The binder covers a face of β-strands and neighbouring loops on a T9SS type A sorting domain-containing protein from the FCB group, where hydrophobic side chains lie among charged ones. Structures and binding outcomes here are computer predictions, not measurements.

Target: MESYAGLTENDLSKITTVPNPFVVSSRFEVGAYGLEKTIQFHFLPPKCTIRIFNISGDLIQTIEHTNETSIDTWNLQSYNGQEVAFGVYFYHVDAQGIGEHIGKMAIIK

Starting antibody Fv: VH: EVKLVESGGGLVQPGGSLSLSCAASGFKGKLLSMTWVRQPPGKALEWLALIVPIENELTTEYSASVKGRFTISRDNSQSILYLQMNALRAEDSATYYCTRLPFSFDAKDYWGQGTTLTVSS VL: DIQMTQSPASLSVSVGETVTITCRATKNFEIFLAWYQQKQGRSPQLLVYAASKLADGVPSRFSGSGSGTQFSLRINSLQSEDFGNYYCQHHNLFTATFGGGTKLEIK

Backbone model:
Amino acid sequence: MESYAGLTENDLSKITTVPNPFVVSSRFEVGAYGLEKTIQFHFLPPKCTIRIFNISGDLIQTIEHTNETSIDTWNLQSYNGQEVAFGVYFYHVDAQGIGEHIGKMAIIK
Amino acid sequence: EVKLVESGGGLVQPGGSLSLSCAASGFKGKLLSMTWVRQPPGKALEWLALIVPIENELTTEYSASVKGRFTISRDNSQSILYLQMNALRAEDSATYYCTRLPFSFDAKDYWGQGTTLTVSS
Amino acid sequence: DIQMTQSPASLSVSVGETVTITCRATKNFEIFLAWYQQKQGRSPQLLVYAASKLADGVPSRFSGSGSGTQFSLRINSLQSEDFGNYYCQHHNLFTATFGGGTKLEIK
């Protein structure tokens, strides 16, 4: 089986998000703490497209991962720049020449 | 090479049941998002059900027209897709196709030849 | 709850003409729209995926465009083998709704 950079679709099953769930608390508020609202995707192939959907299947955000690393981030904002609601979100990873992966994550209070 | 073959169609009386199968071969990797689609004679394509792997667990969804009557499932090897159809009605008469949702990762289309269900007395 | 309105329902044209088929949705789908061709007695065949990307083996006279709620399939220099039915399909992780179809006939 030929693959992109030696990766196969089975390798995509390692993709995960951190933190999951993402817990919104006062320590994540903007201000003196300096904490960022981000979720990290780990074990990404060098290039892929990440699409984030809500439970209704609405597209919330697209992240084009092209920097040849295994990590990228989502700032919990929609493509319109709005903070996303609490709930369950799904993400789809499309790695051309390798395959796809679908995972889920949650944002809670 | 990916190949999909539907089977199990036939004649059924109203109220009856029938199970369709879709044998899949040549898929790379683990799980693929699969769907059942039907087409009554001379009419438009209609999506029925899908089965999608989310974190290695299979999630199912149904169109309103068949929810509660039809069940999509997959065998343990994930090479056979099933559609269990209960409480069949005349309007369920159609050619049934299994297919993959065309996400963009490989630019290819996979449809079988279909299997025909006729519901009549 | 997604509704797909495909137009026109039928179209009669001559070989060599350019045709445009449209698909409108009640919800913003951005890019998850596909176009299929189905000839009489055959299974559907993918023409366009992700709104604008051509499937393998599809002639370059076909093109897809659009985003959000409105999408189009354009066929330049129509050939005799292009007759048949055309369907748009919106899909996401949980639905895969087809439009009502467009019958393309030779004049």

Numbering is sequential along each chain. Binder residues are marked heavy or light; all others are the target's. Each trial modifies the parent, the best design so far.

Problem: Is predicted binding lower or higher after heavy Leu32→Tyr and light Phe32→Trp?

Solution: Neither; it is essentially the same. In CDR-H1, leucine only grazes Glu9 and Glu100, whereas tyrosine hydrogen-bonds to Glu9 and packs against Gly99 and Glu100. In CDR-L1, tryptophan trades phenylalanine's contacts with Arg51 and Phe53 for packing and a hydrogen bond at Leu59. Gains and losses may cancel, and the parent stays.

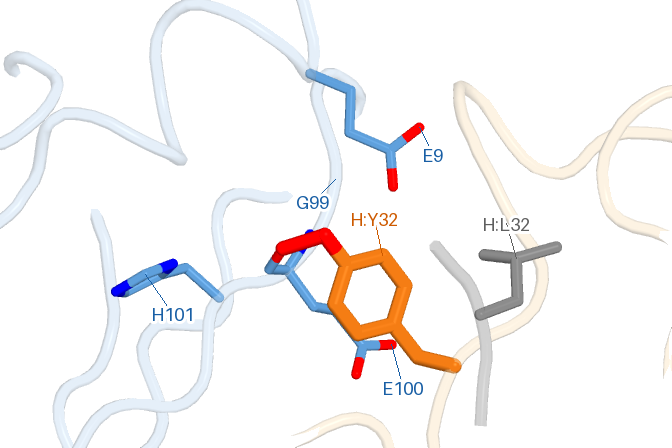
Heavy Leu32→Tyr beside Glu9, Gly99, Glu100 and His101, with the old side chain gray, the new one orange and target residues blue. Here and below, any dashes link polar atoms that lie close in one sampled model; the description keeps to bonds found in a majority of the models.

Problem: What would you expect from heavy Lys30→Ser, Ile54→Lys and Glu55→Gly with light Ile31→Asn?

Solution: Expect much weaker binding. The variant cannot be placed reliably on the target. In the parent's CDR-H2, heavy Ile54 rests on Phe90 and Ile102, while heavy Glu55 hydrogen-bonds to the backbone of Ile102 and Lys104. A charge on that hydrophobic patch and a flexible glycine beside it are plausible causes, since the other replaced residues make little contact.

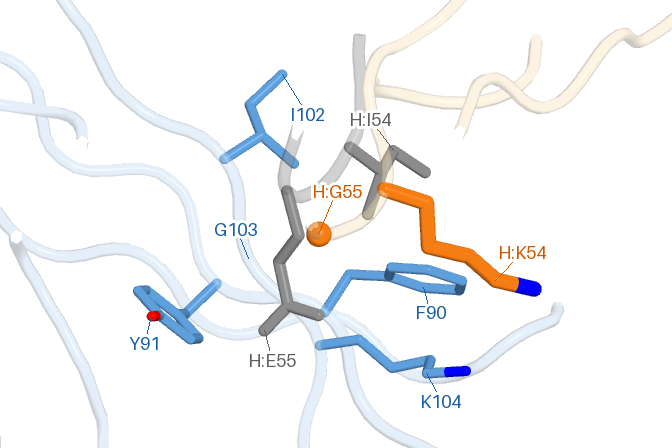
Heavy Ile54→Lys and Glu55→Gly near Phe90, Ile102, Gly103 and Lys104.

Problem: Is a variant with heavy Lys28→Leu and Ile54→Ser plus light Leu93→Thr and Phe94→Pro likely to gain or lose affinity?

Solution: It is likely to lose a great deal, and no dependable pose emerges. Heavy Lys28 is peripheral, but heavy Ile54 and the CDR-L3 residues light Leu93 and Phe94 all converge on Phe90. Smaller side chains probably strip away its hydrophobic cover, though no single replacement can be blamed.

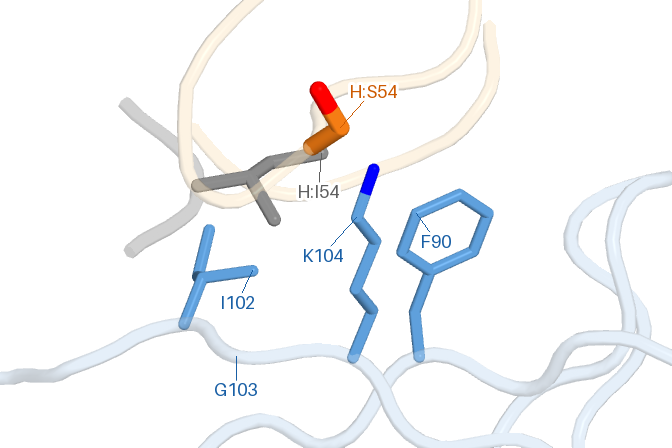
Heavy Ile54→Ser near Phe90, Ile102, Gly103 and Lys104.

Problem: Do heavy Ser33→Tyr and Phe105→Tyr with light Asn92→Lys and Phe94→Val leave affinity intact?

Solution: No, predicted affinity drops sharply, and the variant's position is uncertain. In the parent, heavy Phe105 in CDR-H3 lies on Gly99 and Glu100, light Asn92 hydrogen-bonds to the Gly57 backbone, and light Phe94 meets Phe90. Losing asparagine's bond could matter, as could crowding where small heavy Ser33 skirts Glu100 and Ile102.

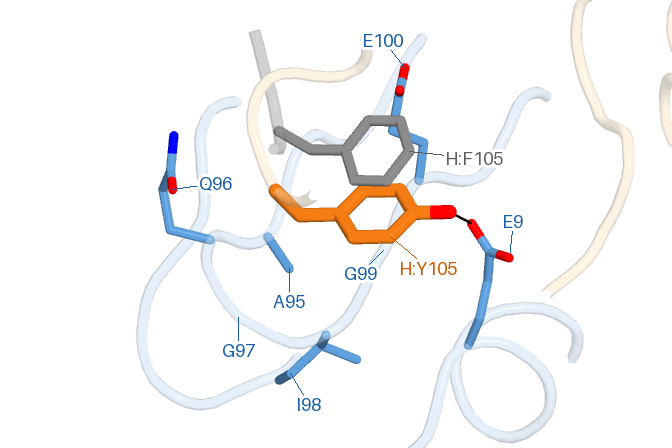
Heavy Phe105→Tyr near Glu9 and the stretch from Ala95 to Glu100.

Problem: Is the variant with heavy Glu55→Val, Phe103→Tyr, Ser104→Met and Phe105→Leu worse at binding than the parent?

Solution: Yes, it is predicted to be far worse, with no trustworthy pose. It remodels CDR-H3, whose phenylalanines lie on His92, Gly99 and Glu100, and removes the glutamate side chain that bonds to the Lys104 backbone. Disturbing both loops together leaves the cause unresolved.

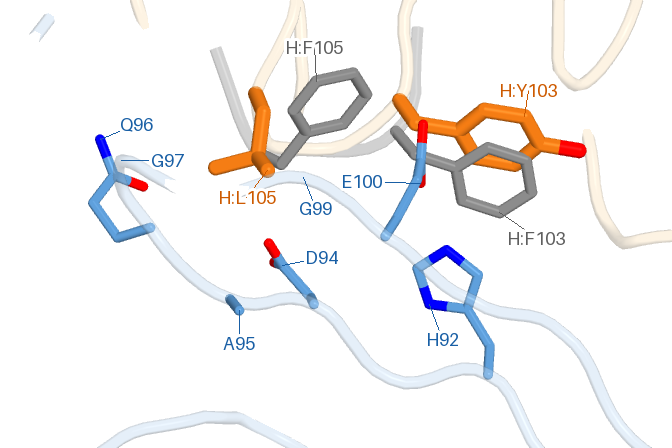
Heavy Phe105→Leu and Phe103→Tyr near His92, Asp94, Gly99 and Glu100.

Problem: Is predicted binding lower or higher after heavy Lys30→Asn?

Solution: It is about the same, so the parent stays. Lysine only brushes Glu9, while asparagine hydrogen-bonds to it through its own backbone. The positive charge apparently contributes little at this edge of CDR-H1.

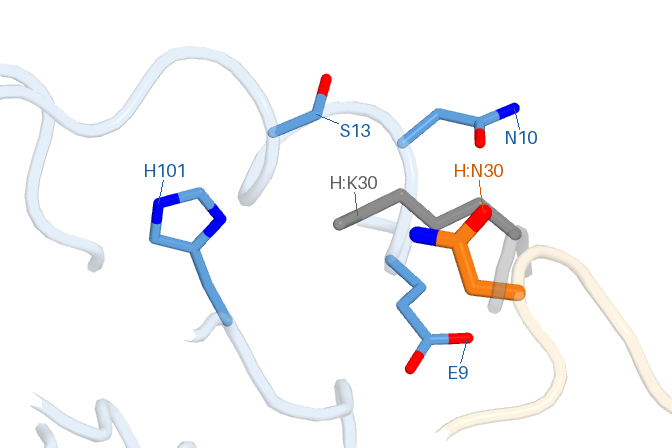
Heavy Lys30→Asn near Glu9, Asn10, Ser13 and His101.

Problem: What would you expect from light Phe94→Val alone?

Solution: Expect roughly unchanged binding. Valine keeps the contact with Gly57 and exchanges Phe90 for Ser56; elsewhere, heavy Ser104 gains a backbone hydrogen bond to Asp94. The ring seems dispensable, so this replacement alone probably does not explain the earlier loss that included it. The parent is kept.

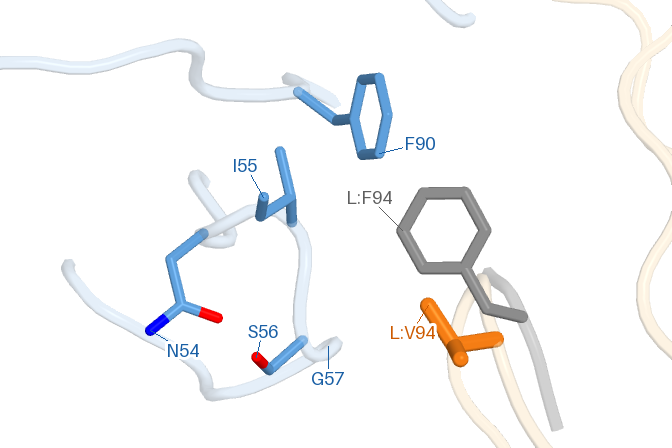
Light Phe94→Val near Ser56, Gly57 and Phe90.

Problem: Are heavy Gly29→Asp and Asp106→Glu likely to gain or lose affinity?

Solution: Likely neither; affinity probably holds. Heavy Asp29 only skims Glu9, Ile98 and Gly99, and heavy Glu106 loses its predecessor's faint contact with Gln96. Neither acid finds a firm partner, and neither is retained.

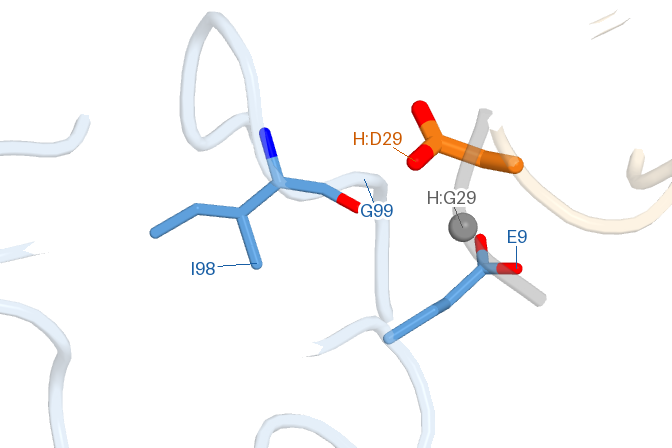
Heavy Gly29→Asp near Glu9, Ile98 and Gly99, with the old binder laid onto the new pose.

Problem: Does heavy Pro53→Gln leave affinity intact?

Solution: Predicted affinity actually rises greatly, and this variant becomes the parent. Both residues merely graze Ile102, so direct contact does not explain it. Elsewhere, heavy Leu32 settles on His101 and Ile102 and light Asn92 hydrogen-bonds to Asp58, while light Glu30 leaves Leu59 and light Leu93 leaves Ile102. Removing proline's backbone constraint may let CDR-H2 relax and the binder reseat.

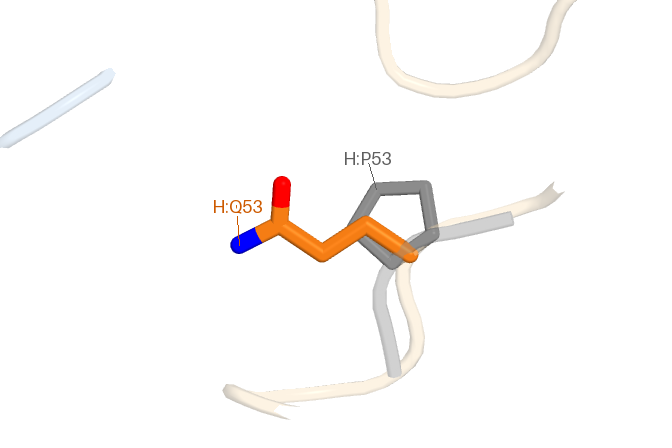
Heavy Pro53→Gln, with no target residue close enough to be drawn.

Problem: Is the heavy Ile54→Leu variant worse at binding than the parent?

Solution: Yes, it is predicted to be far worse. Leucine still reaches Phe90 and Ile102 but loses Gly103. Since these side chains are isomers, shape seems decisive: isoleucine branches nearer the backbone and may fit more snugly against the strand.

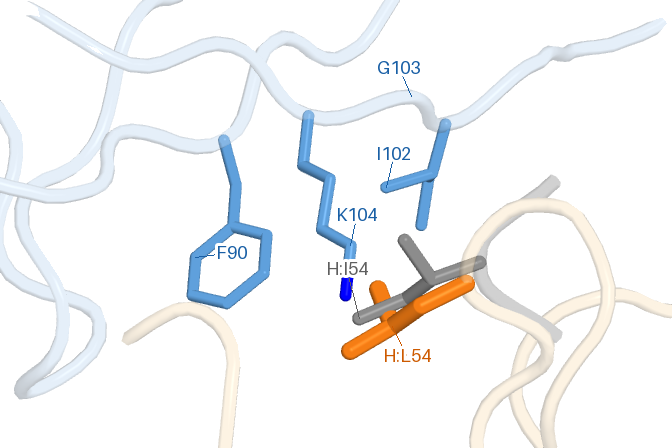
Heavy Ile54→Leu near Phe90, Ile102, Gly103 and Lys104.

Problem: Is predicted binding lower or higher after light Asn92→Tyr and Leu93→Arg?

Solution: Much lower, and no pose is convincing. In the parent, light Asn92 hydrogen-bonds to Asp58 and the Ser56 backbone, while light Leu93 packs on Phe53 and Phe90 and pairs its backbone with Gly57. Tyrosine may be too bulky for that loop, and charged arginine seems ill suited to the hydrophobic patch.

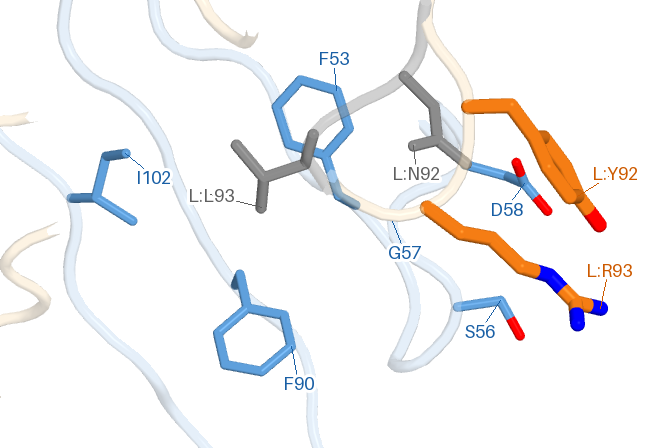
Light Leu93→Arg and Asn92→Tyr near Phe53, Gly57, Asp58 and Phe90, with the variant laid onto the earlier design's pose.

Problem: What would you expect from heavy Phe103→Glu?

Solution: Expect weaker binding. The ring's packing on His92 and Ile102 disappears, and the new carboxylate sits close to Glu100. Lost packing and charge repulsion probably both contribute, outweighing light Glu30's return to Leu59.

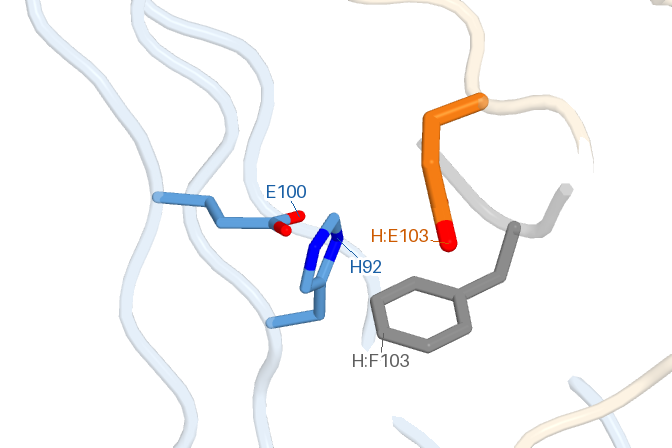
Heavy Phe103→Glu near His92 and Glu100, with the old binder laid onto the new pose.

Problem: Are heavy Leu32→Phe and light Asn92→Leu likely to gain or lose affinity?

Solution: They are likely to lose it heavily. Heavy Phe32 keeps Glu100 but swaps His101 and Ile102 for Glu9. Light Leu92 cannot make asparagine's side-chain hydrogen bonds, and neighbouring light Leu93 loses its hold on Gly57. New packing elsewhere evidently fails to compensate, though either replacement could be responsible.

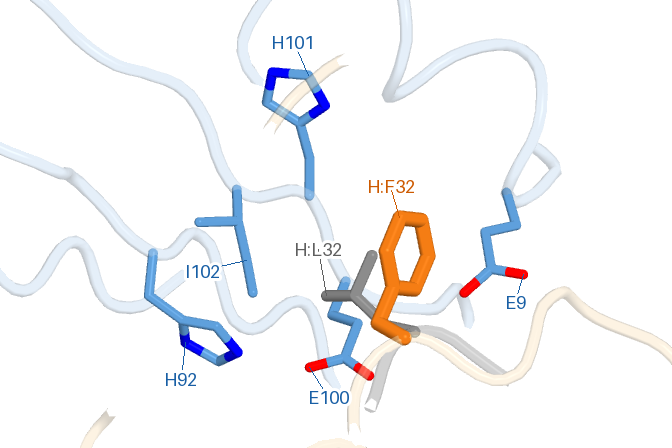
Heavy Leu32→Phe near Glu9, His92, Glu100, His101 and Ile102.

Problem: Do heavy Gly29→Lys and Leu31→Tyr with light Glu30→His and Phe32→Leu leave affinity intact?

Solution: Predicted affinity increases, and all are carried forward. Heavy Lys29 packs on the oppositely charged Glu9, heavy Tyr31 just reaches Glu100, and heavy Leu32 gains a backbone hydrogen bond to Glu100. Light His30 adds Leu59 to its Tyr79 contact, while light Leu32 keeps Phe53 and Leu59 but releases Arg51. Closer fits at both edges may help, but the credit cannot be divided.

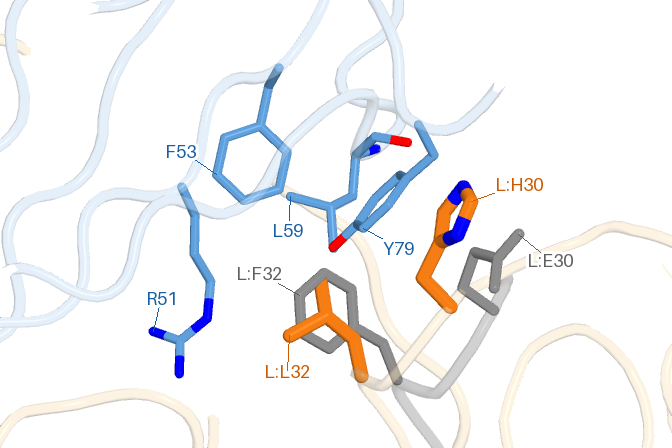
Light Phe32→Leu and Glu30→His near Arg51, Phe53, Leu59 and Tyr79.

Problem: Is the variant with heavy Lys29→Tyr and Phe103→Tyr worse at binding than the parent?

Solution: No, it is predicted to be better, and both replacements are kept. Heavy Tyr29 holds on to Glu9 and spreads across Gly97, Ile98 and Gly99, where glycines leave room for a flat ring. Heavy Tyr103 stays on His92 and trades Arg51 and Phe53 for Asp94. Heavy Ser104 also gains a hydrogen bond to Asp94, and light Asn92 one to Gly57. Either tyrosine may drive the gain.

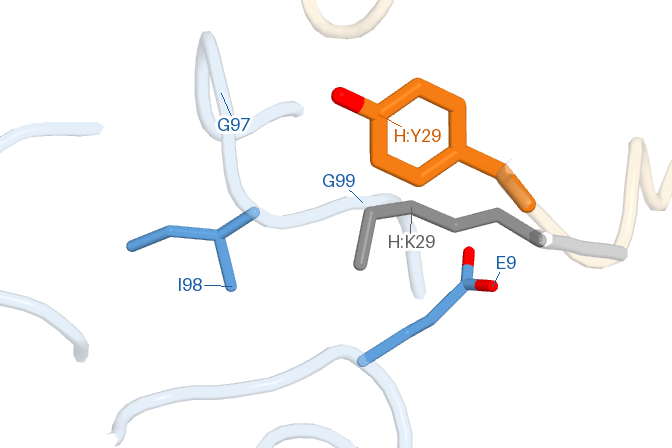
Heavy Lys29→Tyr near Glu9, Gly97, Ile98 and Gly99.

The best design combines heavy Tyr29, Tyr31, Gln53 and Tyr103 with light His30 and Leu32. It is predicted to bind far better than the starting antibody, through a confidently modelled interface.

Its sequence: VH: EVKLVESGGGLVQPGGSLSLSCAASGFKYKYLSMTWVRQPPGKALEWLALIVQIENELTTEYSASVKGRFTISRDNSQSILYLQMNALRAEDSATYYCTRLPYSFDAKDYWGQGTTLTVSS VL: DIQMTQSPASLSVSVGETVTITCRATKNFHILLAWYQQKQGRSPQLLVYAASKLADGVPSRFSGSGSGTQFSLRINSLQSEDFGNYYCQHHNLFTATFGGGTKLEIK

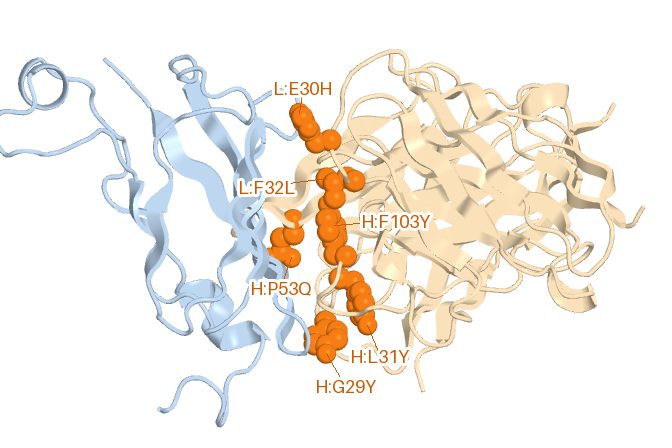
The whole final complex, with the target pale blue, the binder pale orange and side chains that differ from the start as orange spheres.

Against this target, the predictions favor hydrophobic cover for Phe53, Phe90 and Ile102, supplied by heavy Ile54, heavy Leu32 and light Leu93, with isoleucine's shape especially important. Hydrogen bonds flank that core: heavy Glu55 meets the backbone of Ile102 and Lys104, and compact, polar light Asn92 meets Gly57 and Asp58. Glutamine is preferred to proline at heavy 53, apparently indirectly.

The favored design also lays aromatic rings on His92 and the Gly97–Glu100 stretch, from heavy 29, 103 and 105, with heavy Ser104 bonding to Asp94. Heavy 30 and light 94 tolerate some change. The predictions argue against an acid at heavy 103 and even leucine at heavy 54. Less certainly, because they come in combinations, they also discourage polar or charged residues in the core and bulky or nonpolar replacements for light Asn92.